# Antibody Fv design against TonB

The target was the energy transducer TonB from Sphingomonadaceae, possibly a single domain of it. TonB proteins power uptake across the bacterial outer membrane. The site combined a short helix, a proline-containing loop and an exposed strand.

Target sequence: PPGIVQGGDIGAQMVAGKPPRYPIESRRKREQGTVVLALTLGLDGAVESLSIARSSGFARLDDAARDAVRGWRWRPMVRDGQPVRVRGVVEIPFVLRSDAA

Starting antibody Fv: VH: EVQLVESGGGLVQPGGSLRLSCAASGFILSYYEMHWVRQAPGKGLEWVASIDLYNGNTYYADSVKGRFTISADTSKNTAYLQMNSLRAEDTAVYYCARSNWFSRRGGFQYWGQGTLVTVSS VL: DIQMTQSPSSLSASVGDRVTITCRASQSISSYLAWYQQKPGKAPKLLIYSASSLQSGVPSRFSGSRSGTDFTLTISSLQPEDFATYYCQQRRDYRYTFGQGTKVEIK

This is the structural model for those sequences.
């Protein structure tokens, strides 16, 4: 039977997904931070579970990250010829950038 | 389902100009970073330019800065590399590639097939 | 600029051999390093990201490790499809420097 593989930082393996929108109020208040999300990918690469492993310090940023990542997709991971469930993390930075130069 | 298709390569004289296109399908271009990487015949990979379409920042290798411009047209889901003042050493296969904007630890996950640029008299 | 020095530049090996390729960064890049495989006439393929994380779909015989500024790609038991050129790439800064490449040839 398929088991759960510990995938570590699996953000780079994401194949499709809309980035979180930077919340308007967070931009106005200049709120920044990184949200660390813990997630489990099912055999088809869809998100089965999702939780906040480390808050950015701002609920609006945390919620934006969670909302976006829930819809993200990964390619199914295969170990020894069998698809496996994957437990991993995704880091989502919310950093206000200077205007492009 | 994600595809990147480069076009616009060809033969050009030194000092000339050429614009490469990277047509993207299967994803919305403005959500990612796009890159140009070149490989001269028989040589290794050389990063050329990048655009972070989430925030609009652009970056260039010293060897092309001032001569090449990376850009994108989100309405056409296409990235571009404008190459001016071409030199013989710019002869290479040019690949476009995509990476996720949010992960500095990630790599270039998707690549196009490449388009050949030859700069010769 | 961050320079990435790969060694060896080429090696010959037999199917089943353990192969080790190294890449040294001229300064600290933390774990912001990727490994790519390229076969003749093809675009590169991502193998390893974040120094040691295996890209989806890549066989488990590939692994990556880091010791300070030294990075290693290991193929535990070389297969016929693994004869290719391998590149490291740093991603610590926005200047995405590649190593010079290591060609793995059949002995």
């Amino acid at each position: 039977p398929p088991g759960i593989v510990q995938g570590g930082d699996i953000g780079a393996q994401m194949v499709a997904g809309k980035p979180p929108r930077y919340p308007i109020e967070s931009r106005r208040k200049r709120e920044q931070g990184t949200v660390v999300l813990a997630l489990t990918l099912g055999l088809d690469g869809a998100v089965e579970s999702l939780s906040i492993a480390r808050s950015s310090g701002f609920a609006r940023l945390d919620d934006a990250a969670r909302d976006a990542v829930r819809g993200w997709r990964w390619r199914p991971m295969v170990r020894d010829g069998q698809p496996v469930r994957v437990r991993g993390v995704v880091e989502i930075p919310f950093v206000l950038r200077s205007d492009a130069a | 389902e994600v595809q990147l298709v480069e076009s616009g390569g060809g033969l050009v004289q030194p000092g000339g100009s050429l614009r490469l296109s990277c047509a993207a399908s299967g994803f919305i271009l403005s959500y990612y970073e796009m890159h140009w990487v070149r490989q001269a015949p028989g040589k290794g990979l050389e990063w050329v330019a990048s655009i972070d379409l989430y925030n609009g920042n652009t970056y260039y290798a010293d060897s092309v800065k001032g001569r090449f411009t990376i850009s994108a047209d989100t309405s056409k889901n296409t990235a571009y590399l404008q190459m001016n003042s071409l030199r013989a050493e710019d002869t290479a296969v040019y690949y476009c590639a995509r990476s996720n904007w949010f992960s500095r630890r990630g790599g270039f996950q998707y690549w196009g097939q490449g388009t050949l640029v030859t700069v010769s008299s | 600029d961050i320079q990435m020095t790969q060694s060896p530049s080429s090696l010959s090996a037999s199917v089943g051999d353990r192969v080790t390729i190294t890449c040294r960064a001229s300064q600290s890049i933390s774990s912001y390093l990727a490994w790519y495989q390229q076969k003749p006439g093809k675009a590169p393929k991502l193998l390893i990201y974040s120094a040691s994380s295996l890209q989806s779909g890549v066989p488990s015989r590939f692994s990556g490790s880091r010791s300070g500024t030294d990075f290693t790609l290991t193929i535990s038991s070389l297969q016929p499809e693994d004869f290719a050129t391998y590149y490291c790439q740093q991603r610590r800064d926005y200047r995405y420097t590649f190593g010079q490449g290591t060609k793995v040839e059949i002995k």

Numbering runs sequentially along each chain, without an antibody numbering scheme. All structures and binding effects here were computed, not measured. Each variant was compared with the parent, the best design up to that point.

## Aromatic contacts with the helix and proline loop

Changing heavy-chain tyrosine 31 to alanine, in CDR-H1, was expected to reduce affinity. The ring had packed against target Lys18 and Pro19, and the variant could not be placed reliably. A methyl group probably covered too little of that surface.

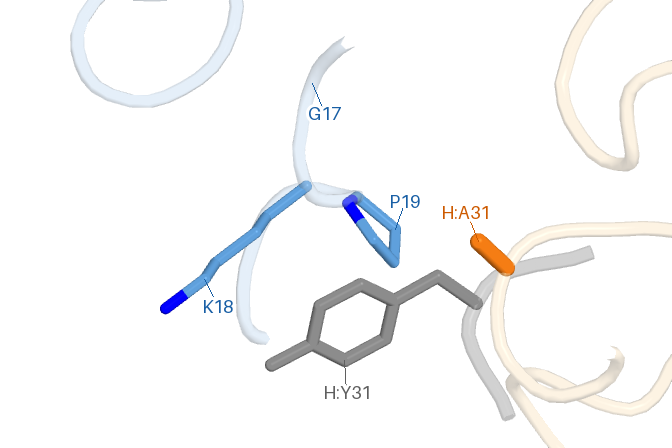
Heavy-chain tyrosine 31 to alanine beside target Gly17, Lys18 and Pro19, with the old side chain gray, the new one orange and the target blue. Here and below, any dashes link polar atoms that lie close in one sampled model; the discussion ignores those that don't recur across predictions.

Heavy-chain phenylalanine 102 to isoleucine, with light-chain tyrosine 49 to tryptophan and leucine 54 to threonine, ranked worse. Phe102 in CDR-H3 had covered a nonpolar patch of target Gly11, Met14, Trp72, Ile92 and Pro93. Framework Tyr49 and the backbone of CDR-L2 Leu54 had both hydrogen-bonded to target Gln13. With no dependable pose, the cause stayed open.

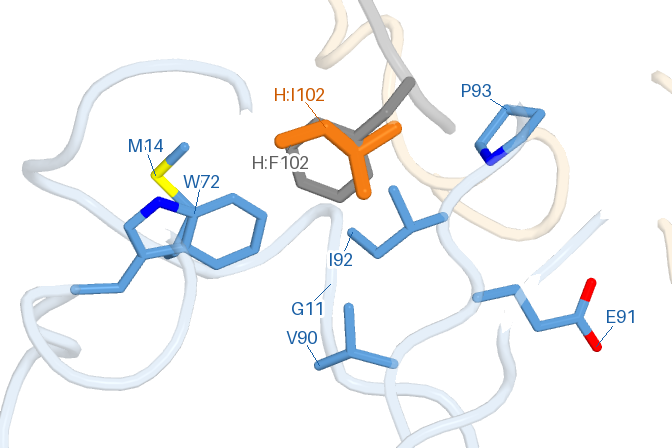
Heavy-chain phenylalanine 102 to isoleucine near target Met14, Trp72 and Ile92.

Predicted affinity decreased with heavy-chain tyrosine 54 to phenylalanine and phenylalanine 102 to leucine. Tyr54 in CDR-H2 had rested on target Pro19 and hydrogen-bonded to the Pro20 backbone. The new pose was uncertain, though leucine may have filled the nonpolar patch less well than a flat ring.

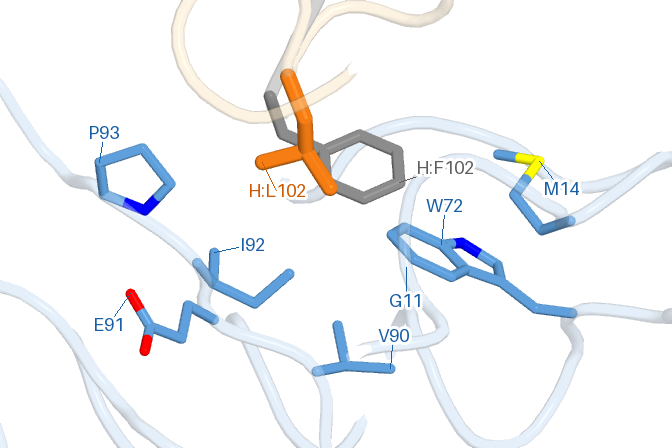
Heavy-chain phenylalanine 102 to leucine near target Met14, Trp72 and Pro93.

For heavy-chain tyrosine 31 to asparagine, phenylalanine 102 to tyrosine and tyrosine 110 to arginine, the predicted effect was negative. Tyr110 in CDR-H3 had lain against target Val15. No reliable complex emerged, but each edit added polarity at a largely nonpolar contact.

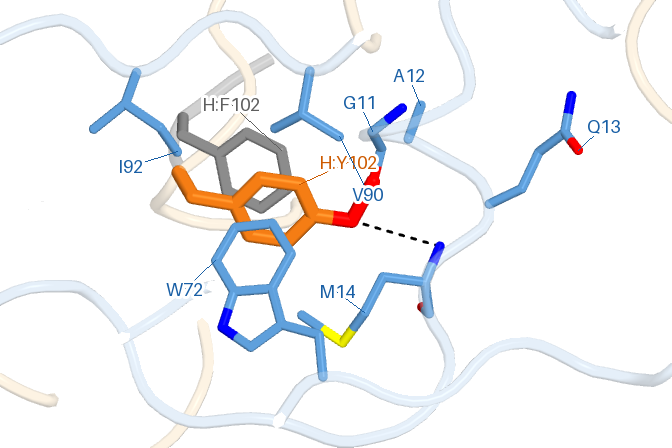
Heavy-chain phenylalanine 102 to tyrosine near target Gly11, Met14 and Trp72.

Heavy-chain phenylalanine 102 to leucine and glycine 106 to lysine, plus light-chain leucine 54 to valine, reduced predicted binding. Gly106 in CDR-H3 had only grazed target Ala12. Lysine may have crowded the helix while the nonpolar patch lost its ring, although the pose was too uncertain to tell.

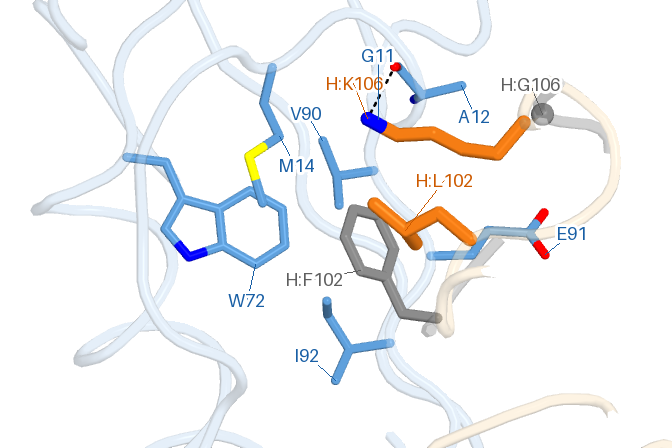
Heavy-chain phenylalanine 102 to leucine and glycine 106 to lysine near target Ala12, Met14 and Trp72.

Combining heavy-chain arginine 98 to valine with glycine 106 to aspartate ranked worse. Arg98 in CDR-H3 had hydrogen-bonded to the target Val15 backbone, which a valine side chain cannot do. Aspartate also brought charge close to the helix. The variant had no trustworthy placement.

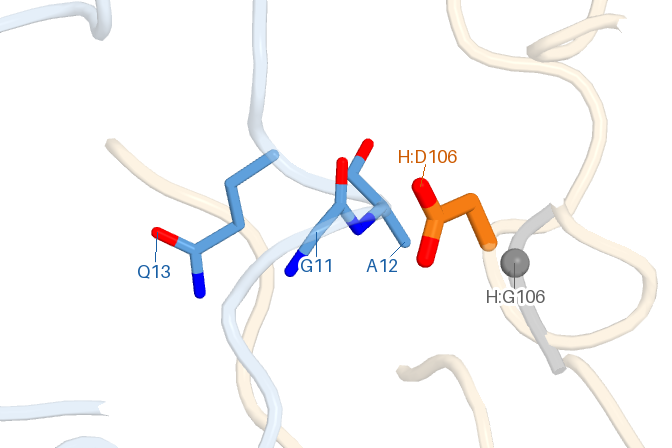
Heavy-chain glycine 106 to aspartate, laid onto the parent's pose, beside target Gly11, Ala12 and Gln13.

Heavy-chain tyrosine 31 to aspartate, tyrosine 54 to serine and asparagine 57 to alanine were together expected to reduce affinity. Both rings on target Pro19 were removed, along with the faint contact of CDR-H2 Asn57 with target Arg97 through Asp99. The binding mode was unresolved, and the edits could not be separated.

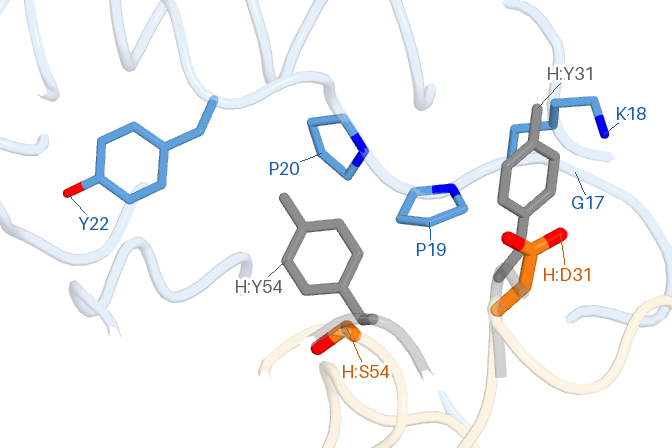
Heavy-chain tyrosine 31 to aspartate and tyrosine 54 to serine near target Lys18, Pro19 and Pro20.

## The exposed strand and acidic residues

Predicted affinity increased with heavy-chain asparagine 55 to glutamine and phenylalanine 108 to leucine. In CDR-H2, Asn55 had just brushed target Arg97, whereas Gln55 hydrogen-bonded to the backbone of target Pro93 and Val95. Its extra methylene plausibly let the amide reach the strand. Heavy-chain Asn57 also engaged target Arg97, while position 108 in CDR-H3 made no steady contact before or after. Both edits were carried forward.

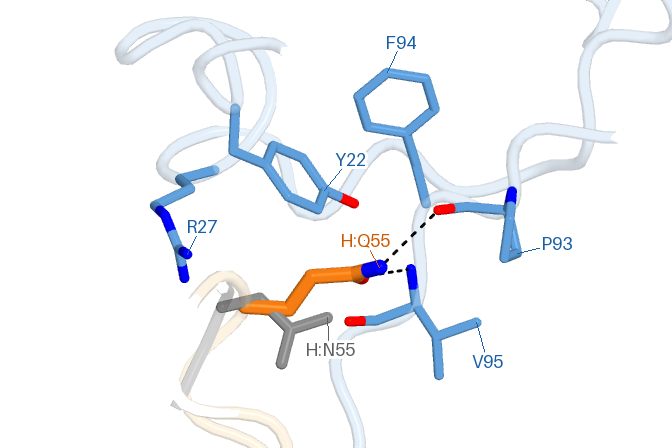
Heavy-chain asparagine 55 to glutamine near target Pro93 and Val95, with the old binder laid onto the new pose.

On its own, heavy-chain arginine 105 to tyrosine ranked far worse. This CDR-H3 arginine had formed salt bridges with target Asp9 and Glu91. The variant lacked a credible pose, probably because a neutral ring could not pair with those acids.

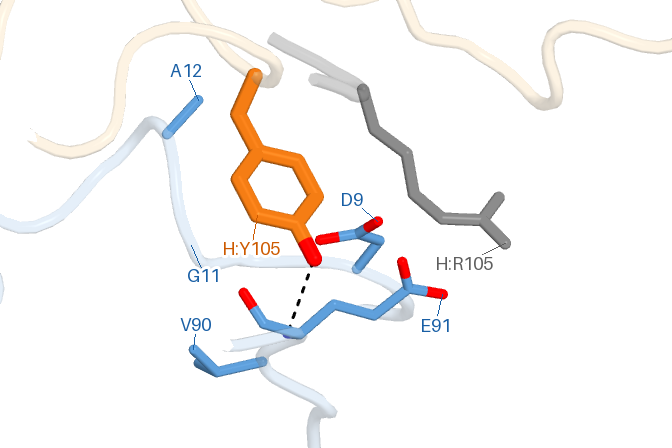
Heavy-chain arginine 105 to tyrosine near target Asp9 and Glu91.

Heavy-chain glycine 56 to aspartate and arginine 105 to tryptophan, with light-chain tyrosine 94 to tryptophan, sharply reduced predicted binding. Gly56 in CDR-H2 had made no steady contact, and Tyr94 in CDR-L3 only skimmed target Pro93 and Arg97. No pose was convincing, and the lost positive charge was again a likely contributor.

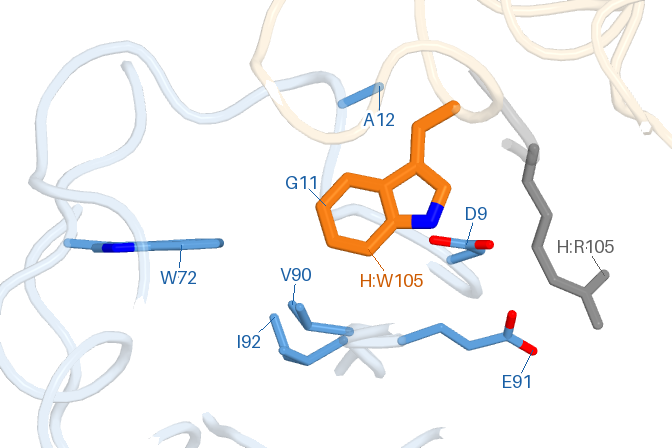
Heavy-chain arginine 105 to tryptophan near target Asp9 and Glu91.

Heavy-chain glutamate 33 to alanine and arginine 105 to lysine, with light-chain serine 53 to threonine, were expected to enhance affinity. Lys105 kept the salt bridge to target Asp9 but not to Glu91. Position 33 in CDR-H1 remained without steady contact, Thr53 in CDR-L2 newly grazed target Gln13, and heavy-chain Gln55 gained packing on target Tyr22. These shifts did not clearly explain the gain. This variant became the parent.

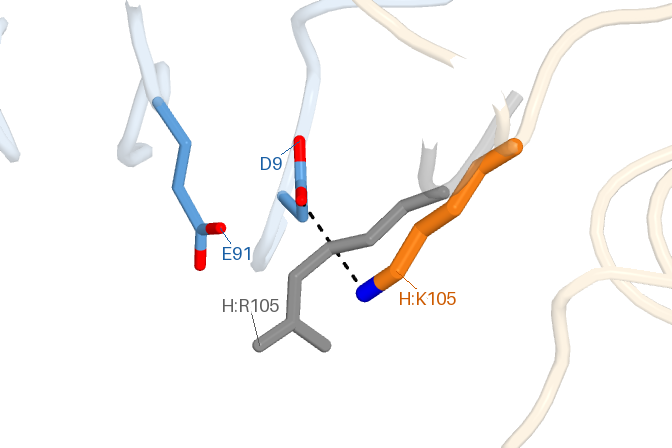
Heavy-chain arginine 105 to lysine near target Asp9 and Glu91.

The predicted effect was negative for heavy-chain glutamine 55 to methionine with light-chain tyrosine 49 to isoleucine and arginine 95 to lysine. Met55 still packed on target Tyr22 but, lacking an amide, lost the backbone hydrogen bonds. Ile49 no longer reached target Gln13, and Lys95 in CDR-L3 lost arginine's salt bridge to target Asp99. Heavy-chain Asn57 and Lys65 also lost polar contacts, suggesting a looser hold on the target's tail.

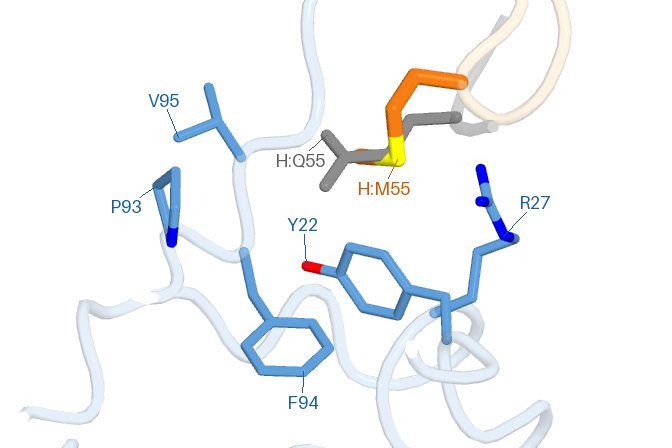
Heavy-chain glutamine 55 to methionine near target Tyr22, Pro93 and Val95.

## The proline loop and neighbouring nonpolar patch

Heavy-chain serine 30 to tryptophan, tyrosine 31 to leucine and tyrosine 59 to glutamate ranked far worse. Trp30 in CDR-H1 packed on target Pro19, which serine had hardly touched, and Leu31 covered target Gly17 through Pro19. In CDR-H2, Glu59 traded packing on target Asp99 for a salt bridge to Arg97. Heavy-chain Lys65 lost its bridge to target Asp99, and light-chain Tyr49 left target Gln13. The new contacts apparently did not compensate.

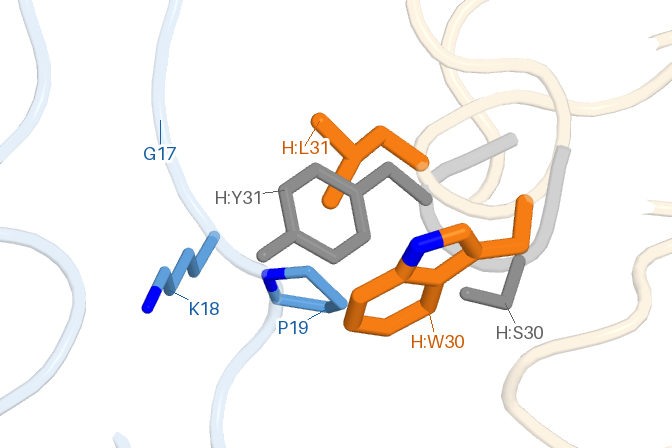
Heavy-chain tyrosine 31 to leucine and serine 30 to tryptophan beside target Gly17, Lys18 and Pro19.

Predicted affinity decreased steeply with heavy-chain phenylalanine 102 to tyrosine and light-chain aspartate 93 to leucine. Asp93 in CDR-L3 had no steady target contact. A hydroxyl may have suited the nonpolar patch poorly, but the pose was unreliable and the light-chain edit could also have mattered.

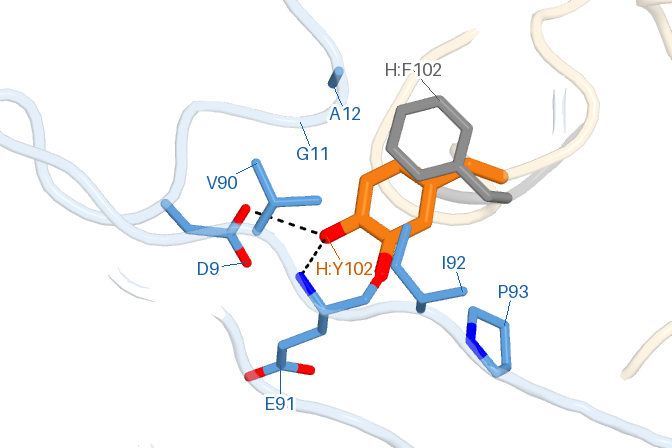
Heavy-chain phenylalanine 102 to tyrosine near target Val90, Ile92 and Pro93.

Heavy-chain tryptophan 101 to methionine with glycine 106 to glutamate was expected to reduce affinity greatly. Trp101 in CDR-H3 had spanned target Pro19, Pro20 and Pro93. Met101 kept Pro19 but shifted toward target Met14 and Trp72, while Glu106 pressed on target Ala12 and CDR-H2 contacts rearranged. A flexible side chain may have been a poor substitute for a broad ring among prolines.

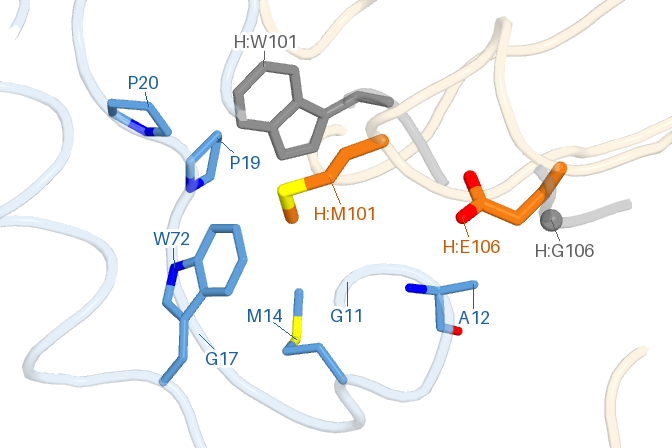
Heavy-chain tryptophan 101 to methionine and glycine 106 to glutamate near target Ala12, Met14, Pro19 and Trp72.

Heavy-chain tyrosine 54 to serine, this time alone, greatly improved predicted binding. Tyrosine had packed on target Pro19 through Arg21 and hydrogen-bonded to the Pro20 backbone, whereas serine touched only Pro19. Heavy-chain Tyr31 gained target Gly17, and heavy-chain Thr58 hydrogen-bonded to target Ser98 and Asp99, although heavy-chain Asn57 lost its bond to target Arg97. Less bulk may have let the loops settle better. The earlier loss involving this serine probably reflected its companion edits or different parent. The edit was kept.

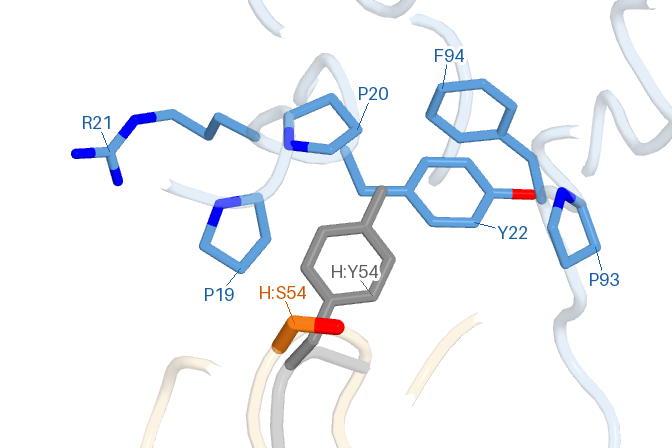
Heavy-chain tyrosine 54 to serine beside target Pro19, Pro20 and Arg21.

Heavy-chain tyrosine 31 to phenylalanine and phenylalanine 102 to arginine, with light-chain serine 50 to threonine, ranked far worse. Phe31 lost target Gly17, and position 50 in CDR-L2 lost its slight contact with target Ala12. Arg102 withdrew from the nonpolar patch, merely brushing target Pro93. That vacancy was the likeliest cause, despite heavy-chain Lys105 gaining a salt bridge to target Glu91.

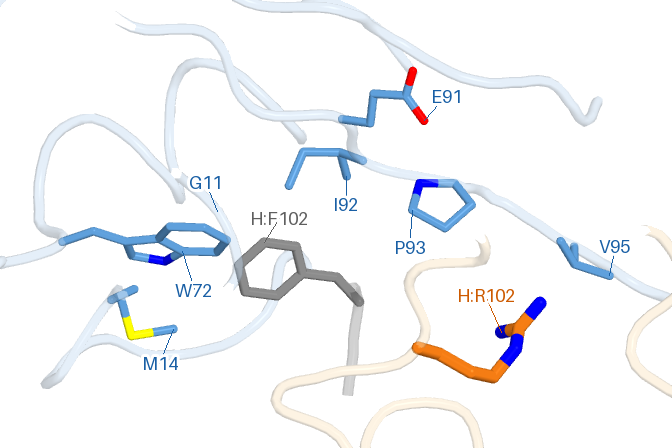
Heavy-chain phenylalanine 102 to arginine near target Met14, Trp72 and Pro93.

## The whole interface

The best design carried heavy-chain Ala33, Ser54, Gln55, Lys105 and Leu108, plus light-chain Thr53. It ranked far better than the start, with a confidently predicted interface.

Final sequence: VH: EVQLVESGGGLVQPGGSLRLSCAASGFILSYYAMHWVRQAPGKGLEWVASIDLSQGNTYYADSVKGRFTISADTSKNTAYLQMNSLRAEDTAVYYCARSNWFSRKGGLQYWGQGTLVTVSS VL: DIQMTQSPSSLSASVGDRVTITCRASQSISSYLAWYQQKPGKAPKLLIYSASTLQSGVPSRFSGSRSGTDFTLTISSLQPEDFATYYCQQRRDYRYTFGQGTKVEIK

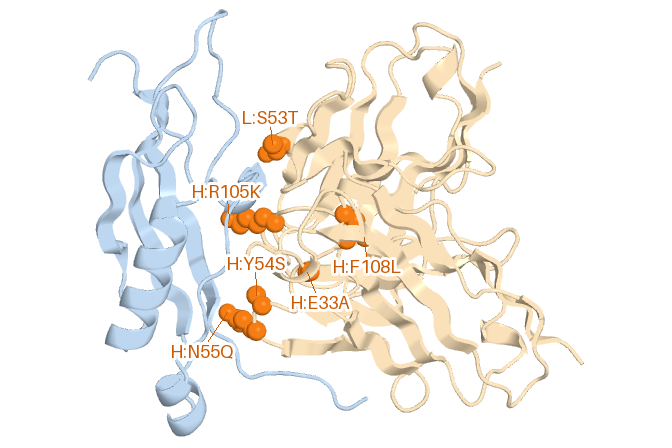
The final complex, with the target pale blue, the binder pale orange and side chains that differ from the start as orange spheres.

The predictions favored heavy-chain Tyr31 and Trp101 against the target's proline loop, and heavy-chain Phe102 on the patch around target Met14, Trp72 and Ile92. Every replacement of these rings ranked worse, though only Tyr31 was edited alone.

They also favored a small residue at heavy-chain 54, a glutamine at 55 to reach the strand backbone, and a positive charge at 105 facing target Asp9. In the final model, heavy-chain Asn57 through Tyr60 lined the target's tail, while heavy-chain Lys65 and light-chain Arg95 paired with target Asp99.

The predictions argued against shrinking heavy-chain 31 to alanine or putting an aromatic at 105. On evidence from combined edits only, they also disfavored polar or aliphatic replacements at heavy-chain 102 and charged side chains at 106.